Student: The target is PurS, a subunit of phosphoribosylformylglycinamidine synthase from Bacilli: MYKVKVFVTLKESVVDPQGSAATKALQNTEFPEVQDVRVGKYIELSFEKSNKDIEEAVHDICRNLLVNTVVEDYRFDIEEVGAE

The starting design is an 84-residue minibinder: SKIIERRLPSDMTQEDVKNFLRQMGIPYIERDGVVQFLIYIGKYFLLTMVDKNGNVVVEVNKEEGAELAVDALFKLMRIYKDQQ

Predicted structure:
């Protein structure tokens, strides 16, 4: 079985007023080096092992179901649970 | 990646963390009494889990600077709690 960790964030070019406010708040404290705070979304998927290219399948699910690629970026890590 | 373990300050609860997440617009998963969310601070992805007893586990995408990134997250949560 594969466990897939999907990490979704707003694109850097997208206005995020809450993230911008958080950035400035931190910069006014002992953390002036913080350049950006962005909202993230975390999704876990479980896949049965198969002959299919799991990486391609995850990209398809992200692009078509999980992620609004107009305003969001994504990445994922695939972990095999239970050896063959 | 690097796993960092902390505890919430004695005057801060898991509910305070949920309030912070709602104010930031950060979606979170709550399962078996554990709140899990993702926030991006600078170049760091912080996958954070908080239980009902105030135990905090943070998985950070980079080892160098991970403690400082977690310190920034805690400061941010403190800022938002103090504004309530």

Where do they meet?

Tutor: The binder's third strand forms backbone hydrogen bonds with target Arg38 and Gly40. Nearby binder side chains cover the target's sheet around Lys5, Phe7, Tyr42 and Arg75, while the binder's second helix rests against target Ala22, Leu26 and the loop carrying Phe31. Every structure and effect on binding here comes from computation, with no experimental measurement behind it.

Student: What does the binder substitution p.Leu47Tyr do?

Tutor: Leu47, on the fourth strand, rests against target Tyr42. The variant is a far poorer predicted binder than the start, which remains our baseline. No reliable bound arrangement emerges, so I can only infer that tyrosine's rigid ring is too bulky for this spot.

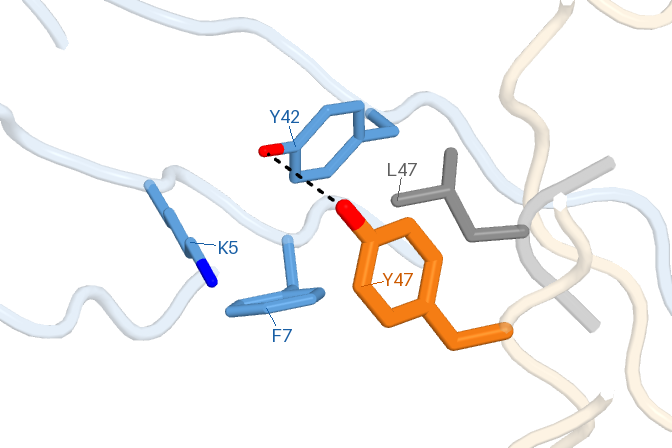
The p.Leu47Tyr substitution near target Lys5, Phe7 and Tyr42, with the old side chain gray, the new one orange and target residues blue. The close-ups each come from a single predicted structure, whose polar contacts are dashed; a bond that most other predictions lack is treated as absent in the text.

Student: And p.Ile39Tyr?

Tutor: Ile39 lies in the binder's pairing strand and touches target Val37. Predicted affinity decreases sharply, and the binder's placement becomes uncertain. A large ring may keep the two backbones from approaching closely enough to pair.

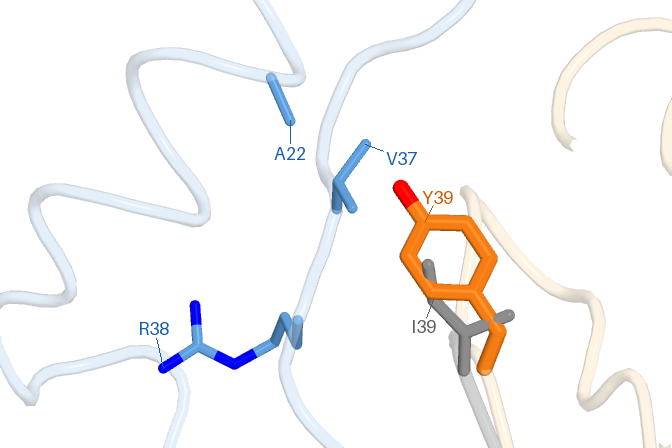
The p.Ile39Tyr variant overlaid on the baseline pose, with target Ala22, Val37 and Arg38.

Student: What about p.Gln23Ser, in the first helix?

Tutor: Gln23 only grazes target Gln18. Computed binding is essentially unchanged, so the baseline stays. Serine makes the same marginal contact, suggesting that glutamine's extra length contributes little.

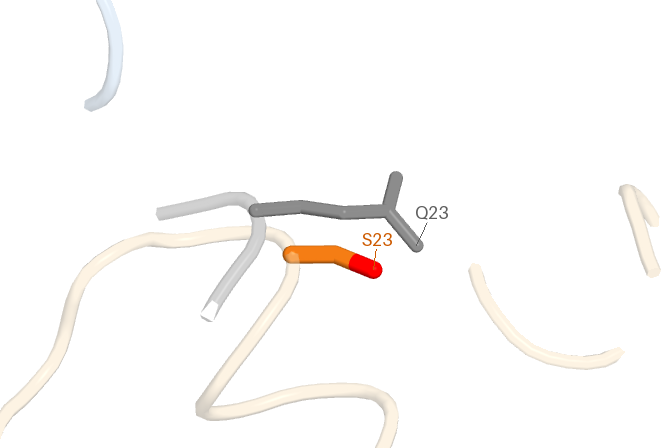
A close-up of p.Gln23Ser on the binder.

Student: How does p.Gly25Leu fare?

Tutor: Gly25 sits in a binder loop, just within reach of target Val39. The modelled interaction gets much weaker, with no dependable structure of the complex. Glycine can adopt backbone angles that strain other residues, so leucine might distort this loop, whose Ile26 and Pro27 touch target Val39 and Lys41.

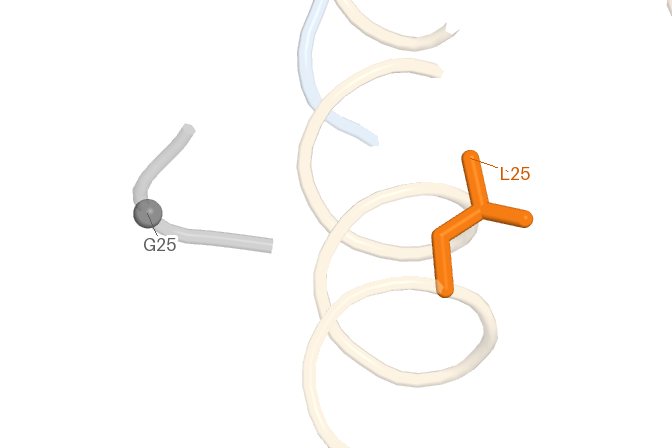
A close-up of p.Gly25Leu on the binder.

Student: What happens with p.Ala72Phe?

Tutor: Ala72, on the second helix, lies against target Phe31. This variant is predicted to bind far worse, and its contacts cannot be assigned with confidence. Aromatic rings can stack favorably, but they need room, and the helix probably sits too close to the target to admit one here.

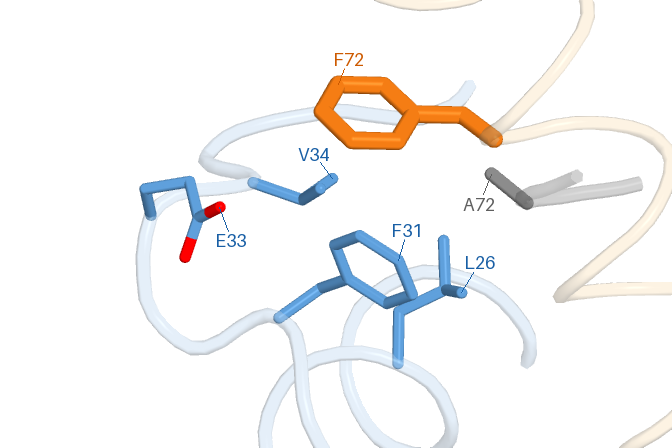
The p.Ala72Phe substitution with target Leu26, Phe31, Glu33 and Val34.

Student: Back on the pairing strand, what does p.Ile39Trp give?

Tutor: It again replaces the isoleucine touching target Val37. Computed binding goes down steeply, and no trustworthy placement is found. As with tyrosine, the likely difficulty is fitting an aromatic ring into a space suited to a smaller side chain.

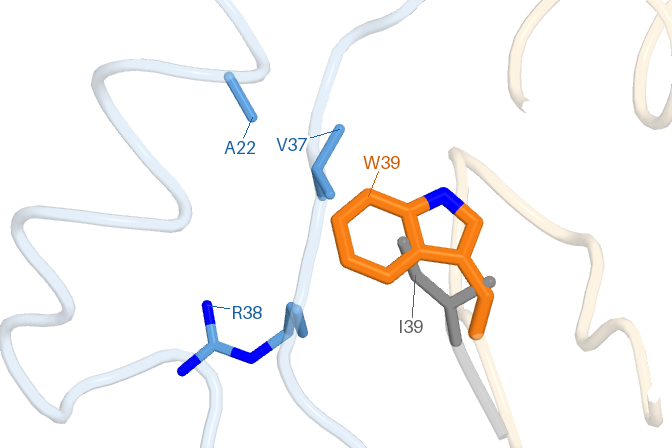
The p.Ile39Trp variant overlaid on the baseline pose, with target Ala22, Val37 and Arg38.

Student: And p.Ile39Leu?

Tutor: This changes the branching of the side chain beside target Val37. Predicted affinity holds about level, and the baseline keeps isoleucine. Leucine preserves the Val37 contact. Taken together, the substitutions here suggest that moderate size and aliphatic character matter more than exact shape.

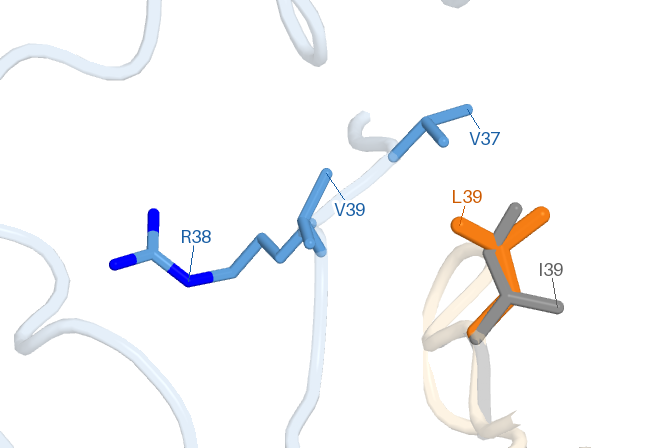
The p.Ile39Leu substitution with target Val37, Arg38 and Val39.

Student: What does p.Gln23Lys do?

Tutor: It adds a positive charge where glutamine brushes target Gln18. The modelled interaction is about as strong as before, so the substitution is not kept. Lysine also scarcely reaches Gln18. With serine and lysine both tolerated, this position appears peripheral.

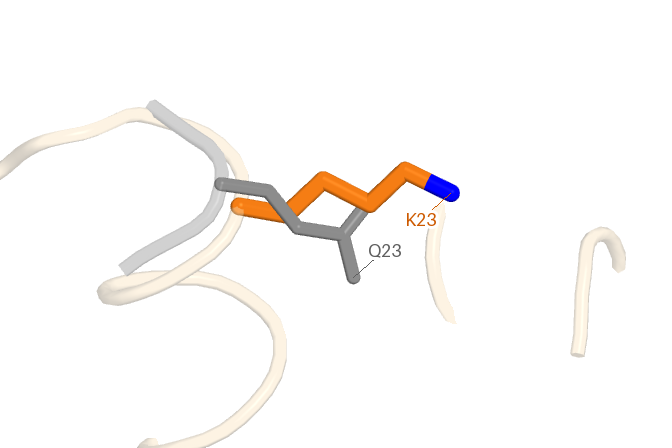
A close-up of p.Gln23Lys on the binder.

Student: How about p.Gly42Arg?

Tutor: Gly42, in the loop after the pairing strand, shares a backbone hydrogen bond with target Asp36. The variant is a much poorer predicted binder, without a convincing bound structure. Although arginine could in principle pair with the aspartate, a side chain here may crowd the turn or alter the backbone shape that the hydrogen bond needs.

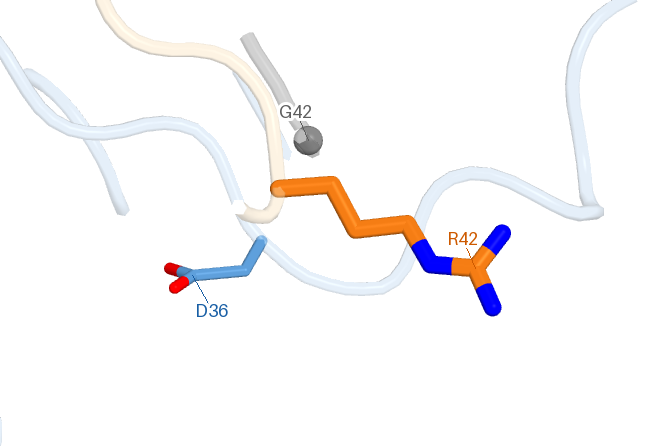
The p.Gly42Arg substitution with target Asp36.

Student: What comes of p.Leu68Arg?

Tutor: Leu68, on the second helix, contacts target Phe31. Predicted affinity increases, and this variant becomes the baseline. Arg68 still lies against Phe31, while adding a hydrogen bond to the backbone of target Glu30 and a salt bridge with target Glu33. Elsewhere, binder Tyr40 gains contact with target Asp36. The longer side chain probably helps by engaging more of the target loop while preserving the original packing.

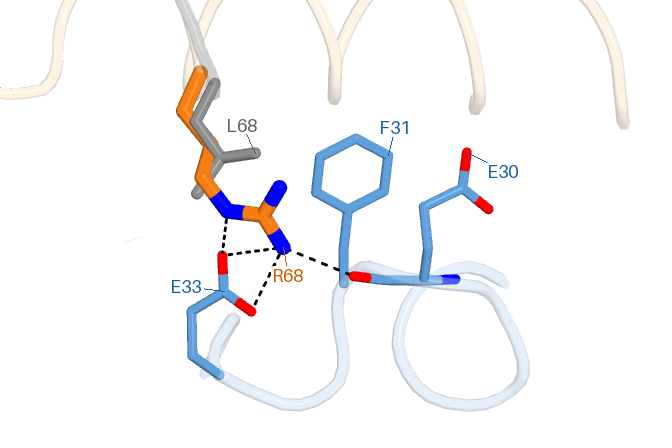
The p.Leu68Arg substitution with target Glu30, Phe31 and Glu33.

Student: On that baseline, what does p.Asn61Tyr do?

Tutor: Asn61 is a loop residue that skims target Arg75. Computed binding hardly moves, and asparagine stays. Tyr61 does form a hydrogen bond to target Lys5 and settle against target Phe7, so the contacts alone do not explain the lack of benefit.

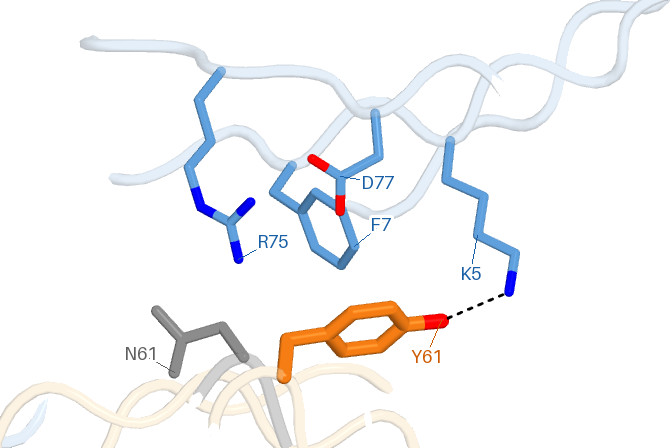
The p.Asn61Tyr substitution with target Lys5, Phe7, Arg75 and Asp77.

Student: And p.Tyr80Phe?

Tutor: Tyr80, late in the second helix, has only glancing contact with target Gln18 and Ala22. The variant is predicted to bind about equally well and is not carried forward. Phe80 has no persistent target contact, though binder Met24 now touches target Gln18. The tyrosine hydroxyl seems dispensable at this edge of the interface.

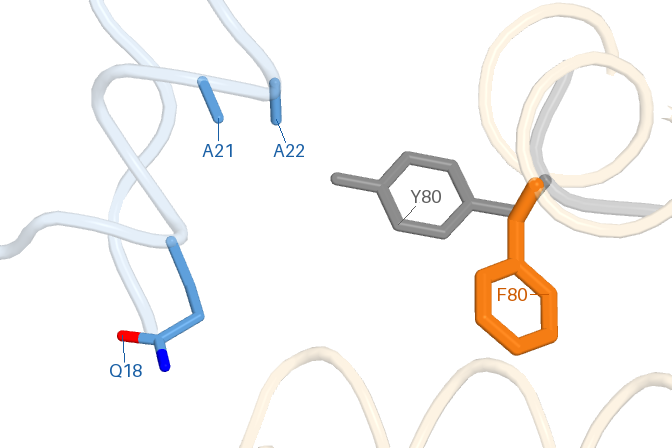
The p.Tyr80Phe substitution with target Gln18, Ala21 and Ala22.

Student: What is the effect of p.Glu59Lys?

Tutor: Glu59, on the fifth strand, forms a salt bridge with target Lys5. The modelled interaction gets weaker, so glutamate stays. Lys59 puts a positive charge close to Lys5, and binder Tyr40 loses its contact with target Asp36. Exchanging attraction for repulsion is the likely cause.

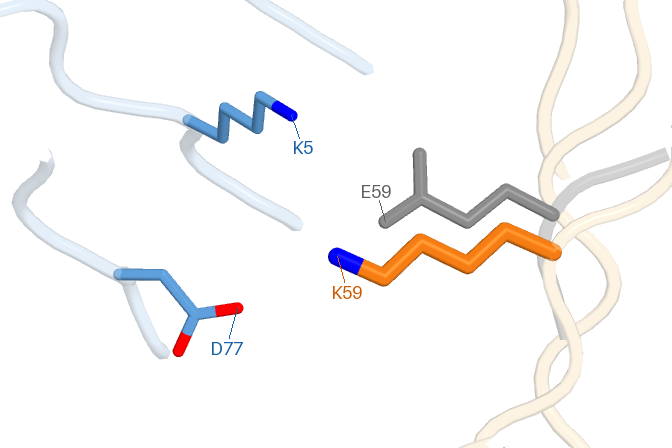
The p.Glu59Lys substitution with target Lys5 and Asp77.

Student: What about p.Phe45Glu?

Tutor: In the baseline, Phe45 on the fourth strand lies against target Phe7, Thr9 and Arg75. Computed binding goes up substantially, making this the new baseline, with Arg68 retained. Glu45 keeps the Phe7 contact and forms a salt bridge with Arg75. Glutamate plausibly suits this mixed surface because its methylene groups can meet the ring while its carboxylate complements the arginine.

The neighboring contacts shift too. Binder Tyr40 gains packing against target Thr9 and Gly40, but loses its Asp36 contact and a hydrogen bond to Arg38, although their backbone pairing persists. The backbone of binder Gly42 gains a hydrogen bond to target Asp36, and binder Ile41 loses touch with target Val37. The salt bridge may therefore be only part of the explanation.

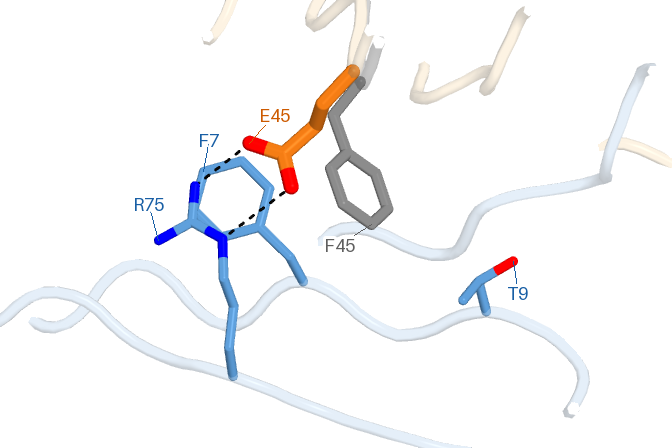
The p.Phe45Glu substitution with target Phe7, Thr9 and Arg75.

Student: How does p.Arg68Trp compare with that?

Tutor: Arg68 engages the target's Glu30 backbone, Phe31 ring and Glu33 charge. Predicted affinity is about the same, and the baseline keeps arginine. Trp68 gives up the polar interactions but lies against target Phe31 and Val34. Broader nonpolar contact apparently compensates, which suggests that reaching beyond Phe31 matters more than positive charge itself.

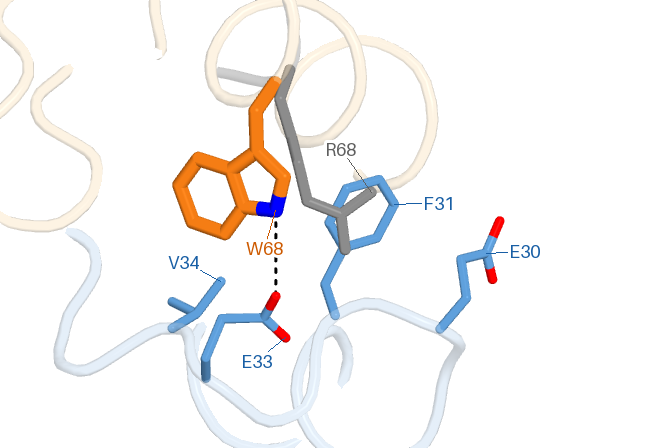
The p.Arg68Trp substitution with target Glu30, Phe31, Glu33 and Val34.

Student: And p.Leu38Ala?

Tutor: Leu38, on the pairing strand, nestles among target Phe7, Gly40, Lys41 and Tyr42, and shares a backbone hydrogen bond with Gly40. The variant is predicted to bind much worse and is set aside. Ala38 only brushes Gly40 and Tyr42, and that hydrogen bond is gone. Binder Gly42 gains a backbone hydrogen bond to target Arg38, and binder Glu45 gains packing against target Arg75, but these evidently do not compensate. Leucine probably both fills this hollow and steadies the strand pairing.

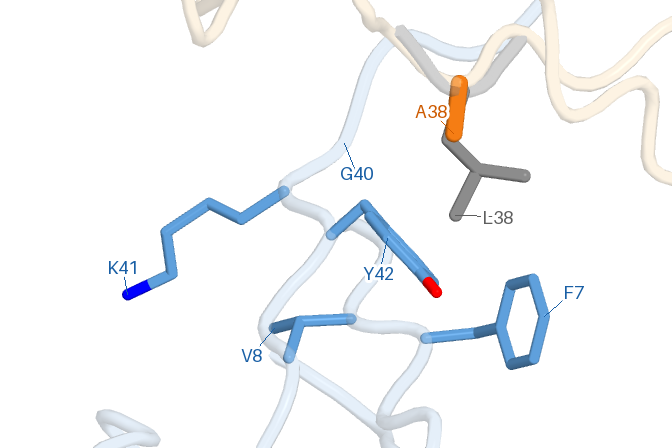
The p.Leu38Ala substitution with target Phe7, Val8, Gly40, Lys41 and Tyr42.

Student: Which design ranks best overall?

Tutor: The one carrying p.Leu68Arg and p.Phe45Glu. It is a far better predicted binder than the start, and its interface is modelled with confidence. Its sequence is: SKIIERRLPSDMTQEDVKNFLRQMGIPYIERDGVVQFLIYIGKYELLTMVDKNGNVVVEVNKEEGAERAVDALFKLMRIYKDQQ

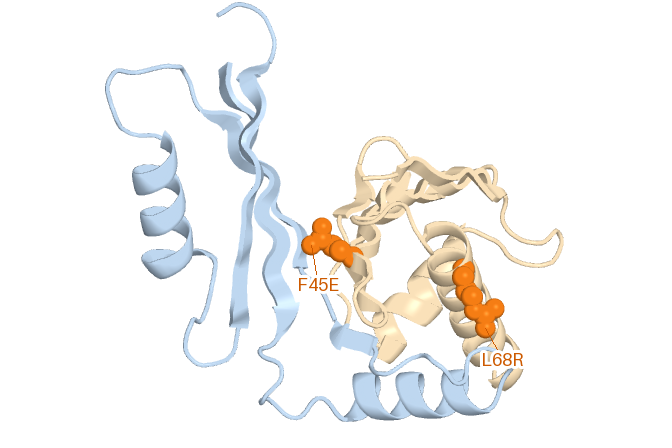
The whole final complex, with the target pale blue, the binder pale orange and the side chains that differ from the start as orange spheres.

Student: So what does this target want from a binder?

Tutor: The predictions favor a closely paired strand along target Asp36 to Gly40, supported by medium-sized aliphatic side chains: leucine at binder positions 38 and 47, and isoleucine or leucine at 39. Beside that core, they favor glutamates at binder positions 45 and 59, facing target Arg75 and Lys5. Binder position 68 does best with a large side chain that touches target Phe31 and reaches further into its loop, whether through arginine's polar contacts or tryptophan's packing.

They also favor keeping glycine at binder positions 25 and 42 and alanine at 72. The things to avoid are bulk at those positions, aromatic rings at 39 or 47, trimming Leu38 to alanine, and a positive charge at 59. The substitutions at binder positions 23, 61 and 80 make little difference to computed binding, so those sites appear to allow more freedom.